# Substitutions in an antibody Fv against a YjgF-like protein

Target, a YjgF-like protein from leotiomyceta (residues unprefixed): MVYVSGSLGIDPSTGRFVEGTVADRTDQIFRNISAILQEAGSSLKNIVKVNIFLTDMSNFQIMNEAYAKNIPEGVKPVRTCVAVKELPFGSDVEIECIAALDAV

Starting Fv (heavy chain H:, light chain L:, each numbered sequentially): VH: QVQLVQSGAEVKKPGASVKLSCKASGFNLNNYAMSWVRQAPGQGLEWMGEILALLGITNYAQKFQGRVTITADTSTSTAYMELSSLRSEDTAVYYCARESSLKTEEDPDQYYLVLDSWGQGTLVTVSS VL: DIQMTQSPSSLSASVGDKVTITCHASQGISKNLAWYQQKPGKAPKPLIYAASTLQSGVPSRFSGGGSGADYTLTISSLQPEDFATYYCQQDYSVSSTFGQGTKVEIK

The predicted pose of the binder on its target:
Amino acid sequence: MVYVSGSLGIDPSTGRFVEGTVADRTDQIFRNISAILQEAGSSLKNIVKVNIFLTDMSNFQIMNEAYAKNIPEGVKPVRTCVAVKELPFGSDVEIECIAALDAV
Amino acid sequence: QVQLVQSGAEVKKPGASVKLSCKASGFNLNNYAMSWVRQAPGQGLEWMGEILALLGITNYAQKFQGRVTITADTSTSTAYMELSSLRSEDTAVYYCARESSLKTEEDPDQYYLVLDSWGQGTLVTVSS
Amino acid sequence: DIQMTQSPSSLSASVGDKVTITCHASQGISKNLAWYQQKPGKAPKPLIYAASTLQSGVPSRFSGGGSGADYTLTISSLQPEDFATYYCQQDYSVSSTFGQGTKVEIK
């Protein structure tokens, strides 16, 4: 199993948030998660659990539309989404996940 | 409250290195980028670089690439800046500063940066 | 690197005067600009971020404006405590830069 710690909508080469809505930051989070998973011998299709943290639940619908586009077709991961008071660097969204390794 | 306390003044010879510390209190170092800014006597402010400790990301001004190393120890809430191959023109007061990333109501889709808390500064004198 | 040019380099003004300092960037910076005040022997103090948003506790006589490559800091009625050097800073690029500073002296 691969455990991916909380990921932010930050360009990993610069440390800057991608511009736009929480959807754009969600897209960037999944790009970052995909890179981590691929390096560990896994992929987005192997995600089994997702935790999503928002600083404002009014962003849920916008985040969820981006989330759905990023999750591969097939069996969907189990998911929890909660509101928190604050996130690192003033982020409005953070996502962590657990993924199975690719079959040997 | 938010406080940045820097190490004491240093006197160095050309060719040496210096490593300065900046101890943070009143906030979690993992939640902010930390910048280093210097000011030569009678001169303006010069940005040197930053660290996002949680993410392990550093960014350096081109002028200091290869000579500056910025690190952090989140367990002691301390940022560090090391400058190598010192020259007389490196004589300056060196500041650490906390970087906040903020939105405004006018531009809710964009994050803006500001150095919202500064250390007291550390004088480094480089003389032969 | 994005070059930041402040104007004027220095000025003298009387208490009560309106003071305007400009900051020109070598390219558009999309309001990614902060203003700082520095008094002799002290660390800089933030005044404004996002070109026009006042930092908490900053007197309302300070205001900022501009867009694209051209920005201003205005002190509507200069007070004795406002003599200082003022710096703009762009954070549009990853490599941040400051203007050279504007020294405000009280006549």

All structures and binding outcomes here came from computation rather than experiment.

## Step 1: H:p.Asn31Asp

H:Asn31 in CDR-H1 lay against target Pro88 and shared a backbone hydrogen bond with Phe89. In predicted binding, H:p.Asn31Asp tied with the starting design and was not kept. Aspartate preserved both contacts, probably because it is similar in size and the bond needed only the backbone.

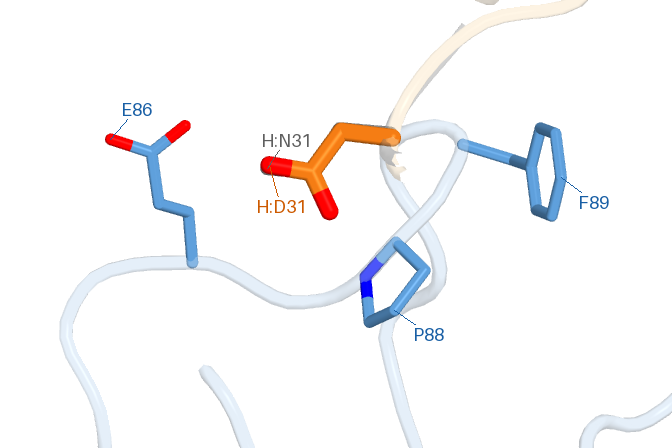
H:p.Asn31Asp beside target Glu86, Pro88 and Phe89, with the old side chain gray, the new one orange and target residues blue. Throughout, dashed lines are the polar contacts of just the one model drawn; the discussion ignores those that don't recur across predictions.

## Step 2: H:p.Ile57Tyr/H:p.Asp109Thr/H:p.Gln110Asn

H:Ile57 in CDR-H2 touched target Pro12. In CDR-H3, H:Asp109 contacted Gly20 and Thr21, bonding backbone to backbone with Gly20, while H:Gln110 grazed Glu19. The substitutions made predicted binding weaker and were discarded.

H:Tyr57 additionally reached Ile10, the H:Thr109 backbone bonded to Arg25 instead of Gly20, and H:Asn110 engaged Glu19 and the Gly20 backbone. These contacts did not explain the decline.

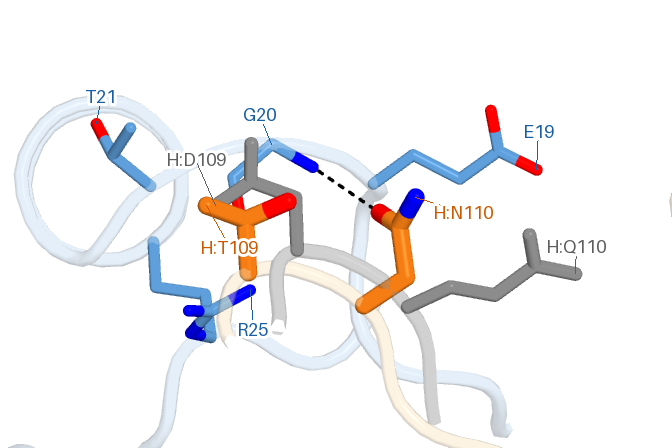
H:p.Asp109Thr/H:p.Gln110Asn with target Glu19, Gly20, Thr21 and Arg25.

## Step 3: H:p.Asn30Met/H:p.Leu54Val/L:p.Ser93Arg

H:Leu54 in CDR-H2 rested on target Pro88 and Phe89, which H:Asn30 only brushed. In CDR-L3, the L:Ser93 backbone hydrogen-bonded to Arg16. In the variant, predicted recognition of the target was far poorer, so the starting design stayed.

The shorter H:Val54 and the new H:Met30 both missed Pro88. Target Arg16 lost its bonds to the backbones of L:Arg93 and L:Asp91 but gained a salt bridge with H:Glu50. Placing another arginine near it may have been costly, although no substitution was isolated.

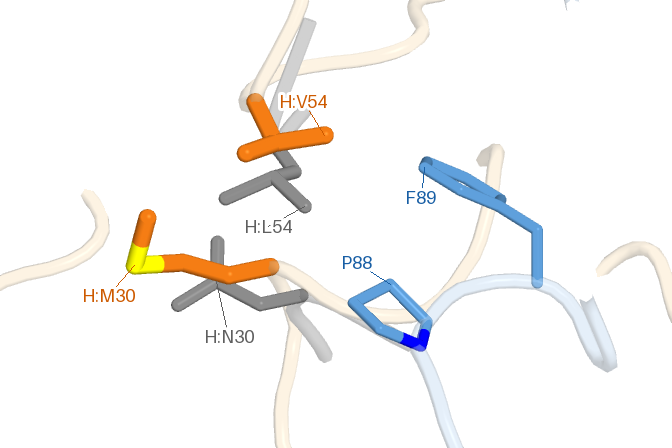
H:p.Leu54Val/H:p.Asn30Met with target Pro88 and Phe89.

## Step 4: H:p.Tyr32Ser/H:p.Leu55Phe

H:Tyr32 in CDR-H1 skimmed target Phe89, and H:Leu55 in CDR-H2 made hydrophobic contact with Ile10 and Phe89. The pair amounted to a large predicted setback and was dropped.

H:Phe55 added Leu8, but H:Leu54 left Pro88 and H:Leu113 left Arg16. H:Ser32 still skimmed Phe89, so any cost of removing the tyrosine may have been indirect, through lost support for the binder's loops.

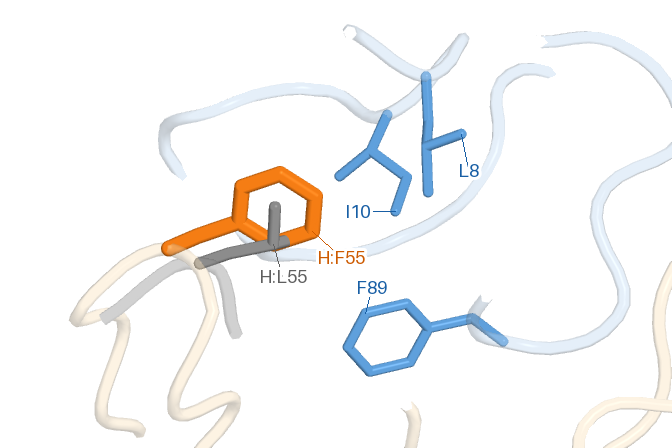
H:p.Leu55Phe with target Leu8, Ile10 and Phe89.

## Step 5: H:p.Ser101Asn/H:p.Tyr111Leu/L:p.Asn32Phe

In CDR-H3, H:Ser101 lightly touched target Phe17, Phe89 and Gly90. H:Tyr111 lay against Phe17, Arg25 and Gly90 and hydrogen-bonded to the Gly90 and Asp92 backbones. L:Asn32 in CDR-L1 had no lasting contact. The combination was favorable for predicted binding and became the best design so far.

H:Asn101 settled against Phe17 and bonded to the Phe89 backbone, while L:Phe32 reached Glu19. H:Leu111 kept only Phe17 and Arg25. Elsewhere, H:Glu50 formed a salt bridge with Arg16, H:Leu113 left that residue, and the H:Asp109 backbone switched from Gly20 to Arg25. Together, the gains plausibly outweighed the tyrosine's lost bonds.

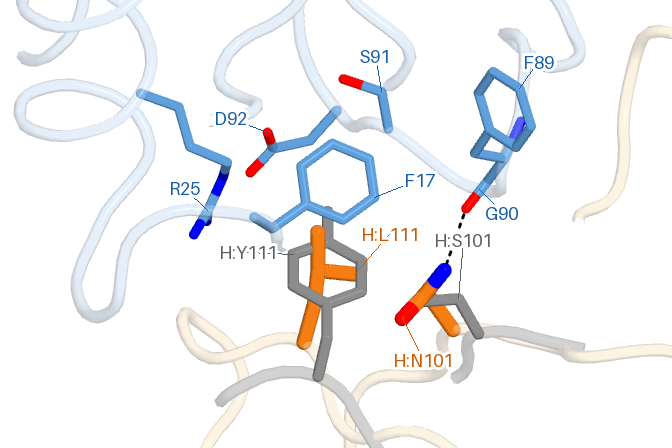
H:p.Tyr111Leu/H:p.Ser101Asn with target Phe17, Arg25 and Phe89 through Asp92.

## Step 6: H:p.Thr104Ser/L:p.Tyr92Lys

H:Thr104 in CDR-H3 had no stable target partner, and L:Tyr92 in CDR-L3 grazed target Glu19. The variant was predicted to be a likely tighter binder than the best design so far and replaced it.

L:Lys92 formed a salt bridge with Glu19. Because H:Ser104 remained unengaged, this charge pairing was the likelier source of the gain.

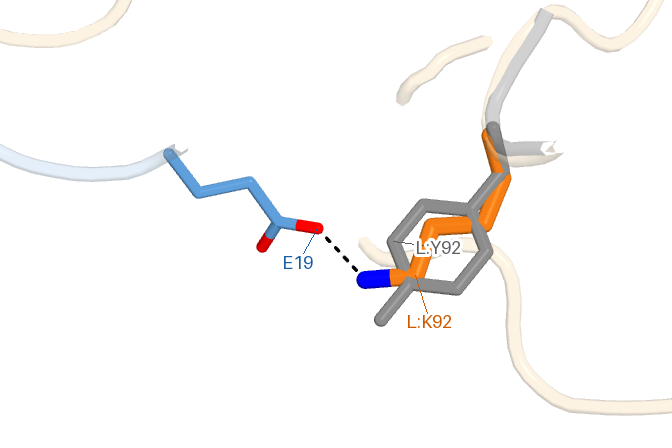
L:p.Tyr92Lys with target Glu19.

## Step 7: H:p.Thr58Ile

H:Thr58 in CDR-H2 made no persistent target contact. Against the best design so far, H:p.Thr58Ile gave a predicted tie and was not adopted. Isoleucine made none either, which probably left its added hydrophobicity unused.

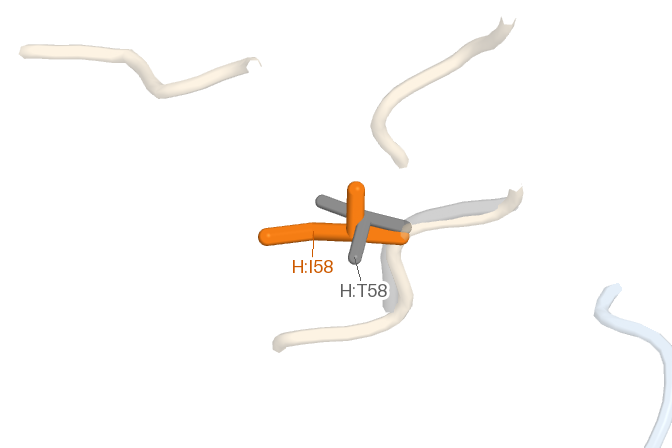
H:p.Thr58Ile, with no target residue near enough to draw.

## Step 8: H:p.Asn30Phe/H:p.Lys103Arg

H:Asn30 brushed target Phe89. H:Lys103 in CDR-H3 formed a salt bridge with Asp92, close to the like-charged Arg25. The substitutions made predicted binding much weaker and were rejected.

Both new residues kept the same contacts, leaving the loss unexplained. Arginine's broader charged group may have fitted poorly beside Arg25, or H:Phe30 may have disturbed its loop.

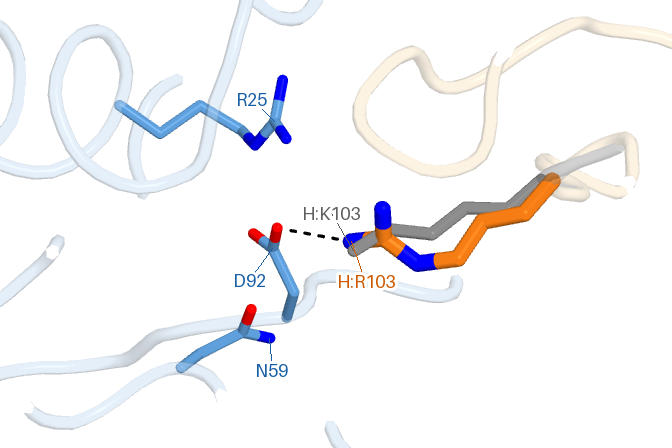
H:p.Lys103Arg with target Arg25, Asn59 and Asp92.

## Step 9: H:p.Gln110Tyr/L:p.Phe32Gln/L:p.Val94Lys

H:Gln110 and L:Phe32 both lay against target Glu19, and the glutamine hydrogen-bonded to the Gly20 backbone. L:Val94 in CDR-L3 touched Thr14 and bonded through its backbone to Arg16. Modelled recognition was poorer in this variant, which was set aside.

H:Tyr110 contacted Glu19 and Gly20 without the hydrogen bond, L:Gln32 scarcely reached Glu19, and L:Lys94 kept Thr14 but lost the Arg16 bond. Any of these losses could have contributed.

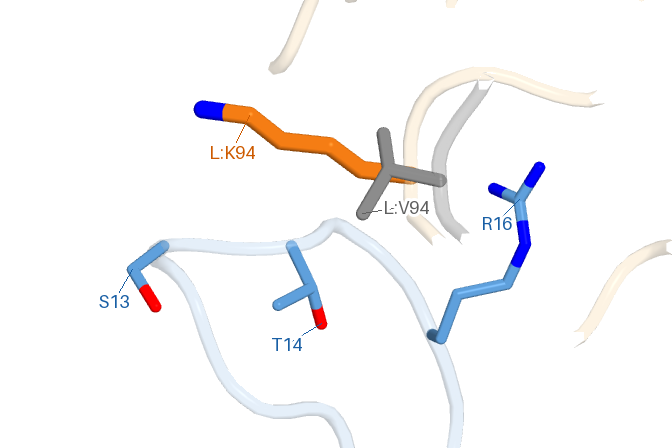
L:p.Val94Lys with target Ser13, Thr14 and Arg16.

## Step 10: H:p.Asn30Asp/H:p.Glu50Asp/H:p.Leu55Phe

H:Asn30 grazed target Phe89, H:Glu50 in CDR-H2 paired with Arg16, and H:Leu55 touched Ile10 and Phe89. Overall, the change was predicted to be neutral and was not carried forward.

H:Asp30 stayed marginal, and H:Asp50 kept the salt bridge, suggesting that a shorter acid sufficed. H:Phe55 again added Leu8 while H:Leu54 lost Pro88, so that exchange alone probably did not cause the setback in step 4.

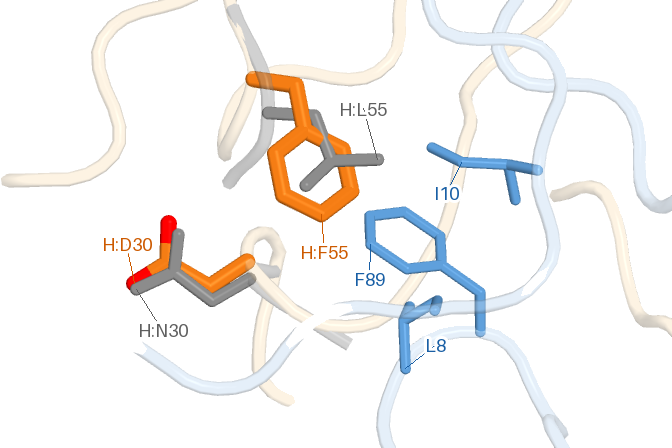
H:p.Leu55Phe/H:p.Asn30Asp with target Leu8, Ile10 and Phe89.

## Step 11: L:p.Ser95Pro

L:Ser95 in CDR-L3 had no regular contact with the target. L:p.Ser95Pro was favorable for computed binding and gave the new best design so far.

Proline did not engage the target either, but L:Asp91 and L:Val94 now pressed against Arg16. L:Val94 gave up its Thr14 contact and its backbone bond to Arg16. Proline restricts backbone motion and may have held the loop in a shape suited to the arginine.

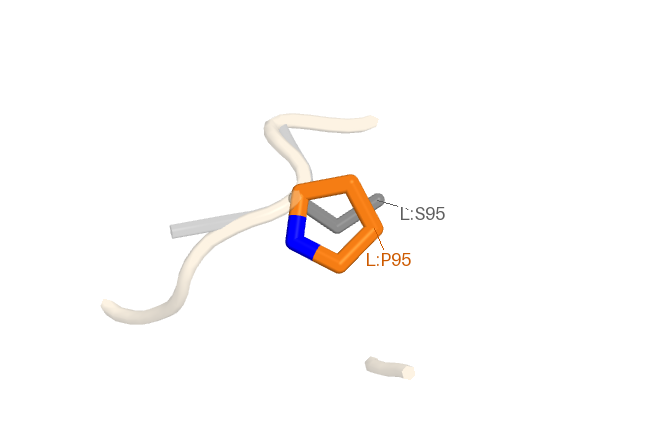
L:p.Ser95Pro, with no target residue within drawing range.

## Step 12: H:p.Glu50Trp/H:p.Asp109Gln

H:Glu50 formed a salt bridge with target Arg16, while H:Asp109 touched Thr21 and bonded through its backbone to Arg25. The variant was expected to bind more loosely than the best design so far and was dropped.

H:Gln109 added hydrogen bonds to target Asn59 and the Val22 backbone. H:Trp50 lay against Gly15 and Arg16, and H:Glu99 took over the salt bridge. However, H:Leu52 lost Gly15 and H:Leu55 lost Ile10, suggesting that the bulky ring displaced CDR-H2.

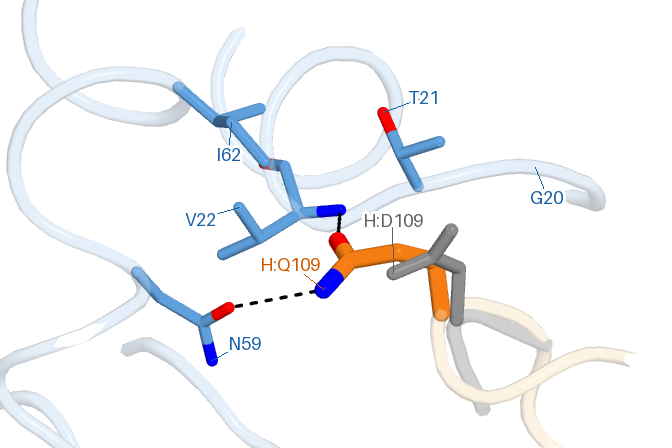
H:p.Asp109Gln with target Gly20, Thr21, Val22, Asn59 and Ile62.

## Step 13: H:p.Leu52Pro/H:p.Asn101Glu/H:p.Leu111Asn

H:Leu52 in CDR-H2 contacted target Gly15 and Phe89. H:Asn101 touched Phe17 and bonded to the Phe89 backbone, and H:Leu111 rested on Phe17 and Arg25. In predicted binding, the best design so far held a large advantage and was retained.

The variant could not be placed reliably on the target, so its contacts were unknown. Proline may have distorted CDR-H2, and the more polar replacements may have suited Phe17 poorly.

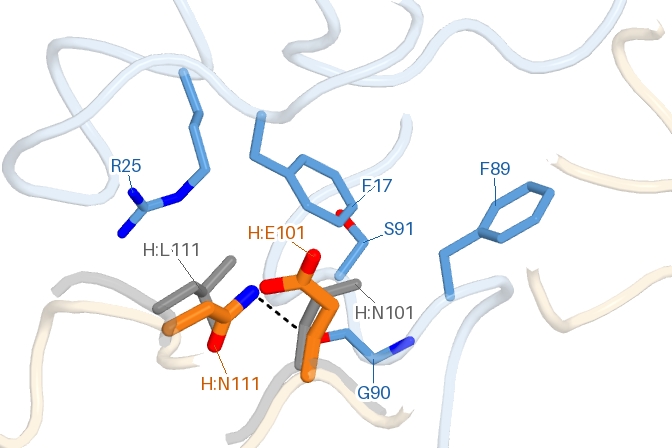
H:p.Leu111Asn/H:p.Asn101Glu with target Phe17, Arg25 and Phe89 through Ser91.

## Step 14: H:p.Asn31Met

H:Asn31 still touched target Pro88 and bonded to the Phe89 backbone. H:p.Asn31Met made predicted binding little different and was not kept. Methionine retained both contacts and extended to Glu86 and Leu87, but that extra reach apparently added little.

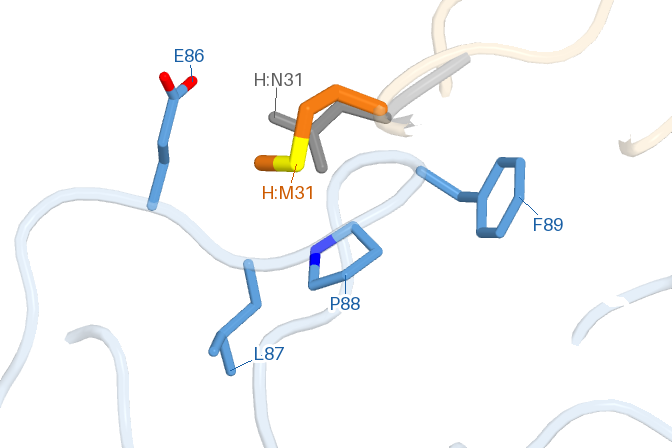
H:p.Asn31Met with target Glu86, Leu87, Pro88 and Phe89.

## Step 15: L:p.Asp91Thr

L:Asp91 lay against target Arg16 and formed a salt bridge with it. In the L:p.Asp91Thr variant, predicted recognition was intact, and the best design so far stood. Threonine only grazed Arg16, while H:Leu113 regained contact there. That contact, along with the charge of H:Glu50, may have compensated.

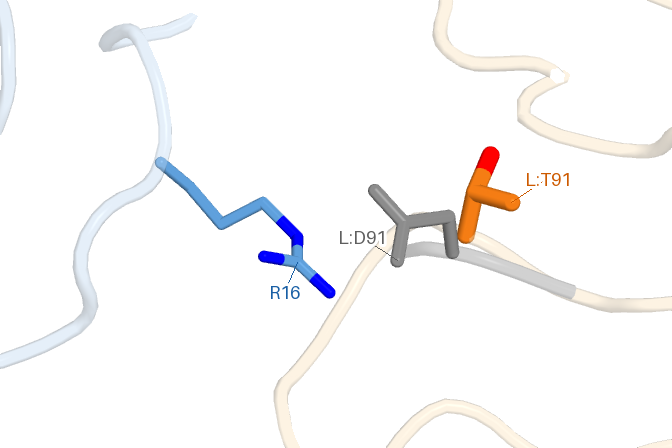
L:p.Asp91Thr with target Arg16.

## Step 16: H:p.Leu54Ile/H:p.Leu111Phe

H:Leu54 contacted target Pro88 and Phe89, and H:Leu111 contacted Phe17 and Arg25. The prediction was a neutral change, and both leucines stayed.

H:Ile54 lost Pro88, whereas H:Phe111 added Gly90, Ser91 and Asp92. The effects may have cancelled, or both sites may simply have tolerated another hydrophobic side chain.

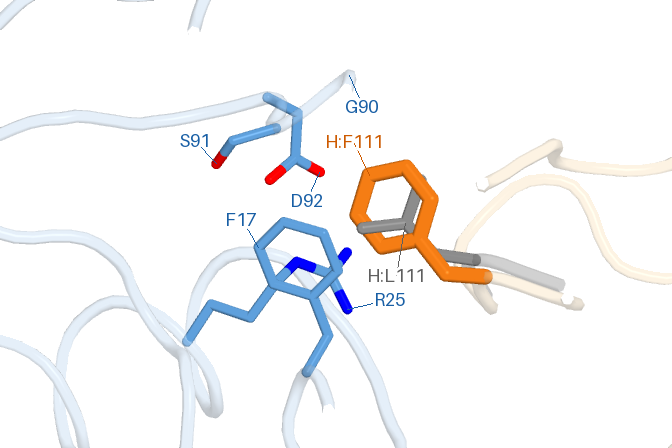
H:p.Leu111Phe with target Phe17, Arg25, Gly90, Ser91 and Asp92.

## Step 17: H:p.Glu50Tyr/H:p.Leu52Tyr

H:Glu50 paired with target Arg16, and H:Leu52 sat against Gly15 and Phe89. The two tyrosines were unfavorable for predicted binding and were discarded.

H:Tyr50 touched Gly15 and Arg16 and bonded to the Thr14 backbone, while H:Tyr52 added Ile10 and a bond to the Gly15 backbone. H:Glu99 again paired with Arg16, but H:Leu55 lost Ile10, and L:Asp91 and L:Val94 no longer pressed against Arg16. As in step 12, aromatic bulk probably crowded out existing contacts.

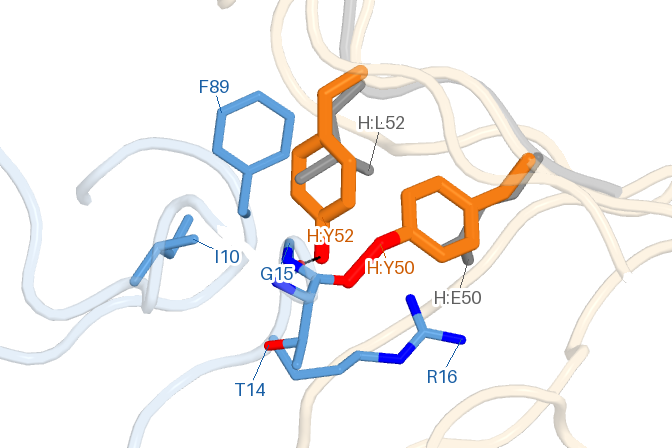
H:p.Leu52Tyr/H:p.Glu50Tyr with target Ile10, Thr14, Gly15, Arg16 and Phe89.

## The final design and the target's preferences

The overall best design came from step 11 and was predicted to bind far better than the start. It carried H:p.Ser101Asn/H:p.Thr104Ser/H:p.Tyr111Leu and L:p.Asn32Phe/L:p.Tyr92Lys/L:p.Ser95Pro.

Final Fv: VH: QVQLVQSGAEVKKPGASVKLSCKASGFNLNNYAMSWVRQAPGQGLEWMGEILALLGITNYAQKFQGRVTITADTSTSTAYMELSSLRSEDTAVYYCARESNLKSEEDPDQLYLVLDSWGQGTLVTVSS VL: DIQMTQSPSSLSASVGDKVTITCHASQGISKFLAWYQQKPGKAPKPLIYAASTLQSGVPSRFSGGGSGADYTLTISSLQPEDFATYYCQQDKSVPSTFGQGTKVEIK

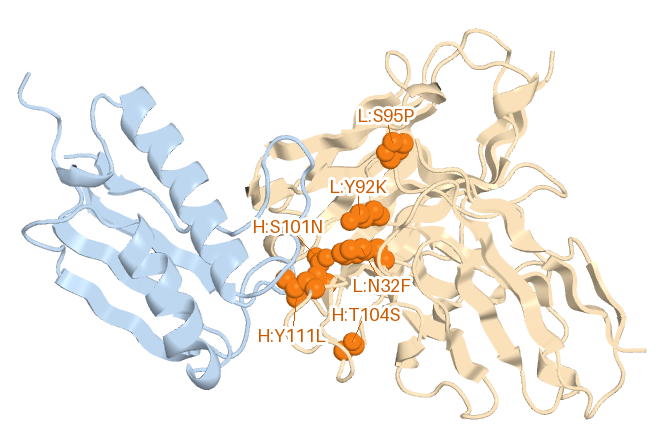
The final complex, with the target pale blue, the binder pale orange and side chains that differ from the start as orange spheres.

The predictions favored hydrophobic cover for two target phenylalanines: H:Leu52, H:Leu54 and H:Leu55 around Phe89, and leucine or possibly phenylalanine at H:111 against Phe17. Amide side chains at H:59, H:101 and H:110 supplied hydrogen bonds to the target backbone, while H:31 bonded through its own backbone and tolerated different side chains.

They also favored complementary charges: an acid at H:50 for target Arg16, lysine at H:103 for Asp92, and lysine at L:92 for Glu19, with L:Phe32 alongside. Proline at L:95 helped without a direct contact, whereas the acid at L:91 was dispensable.

The predictions argued against large aromatics at H:50, even when these added contacts. Other warnings likewise came only from combined substitutions and remained tentative: arginine at H:103, positive charges at L:93 or L:94 near target Arg16, loss of H:Tyr32, proline at H:52, and more polar side chains against target Phe17.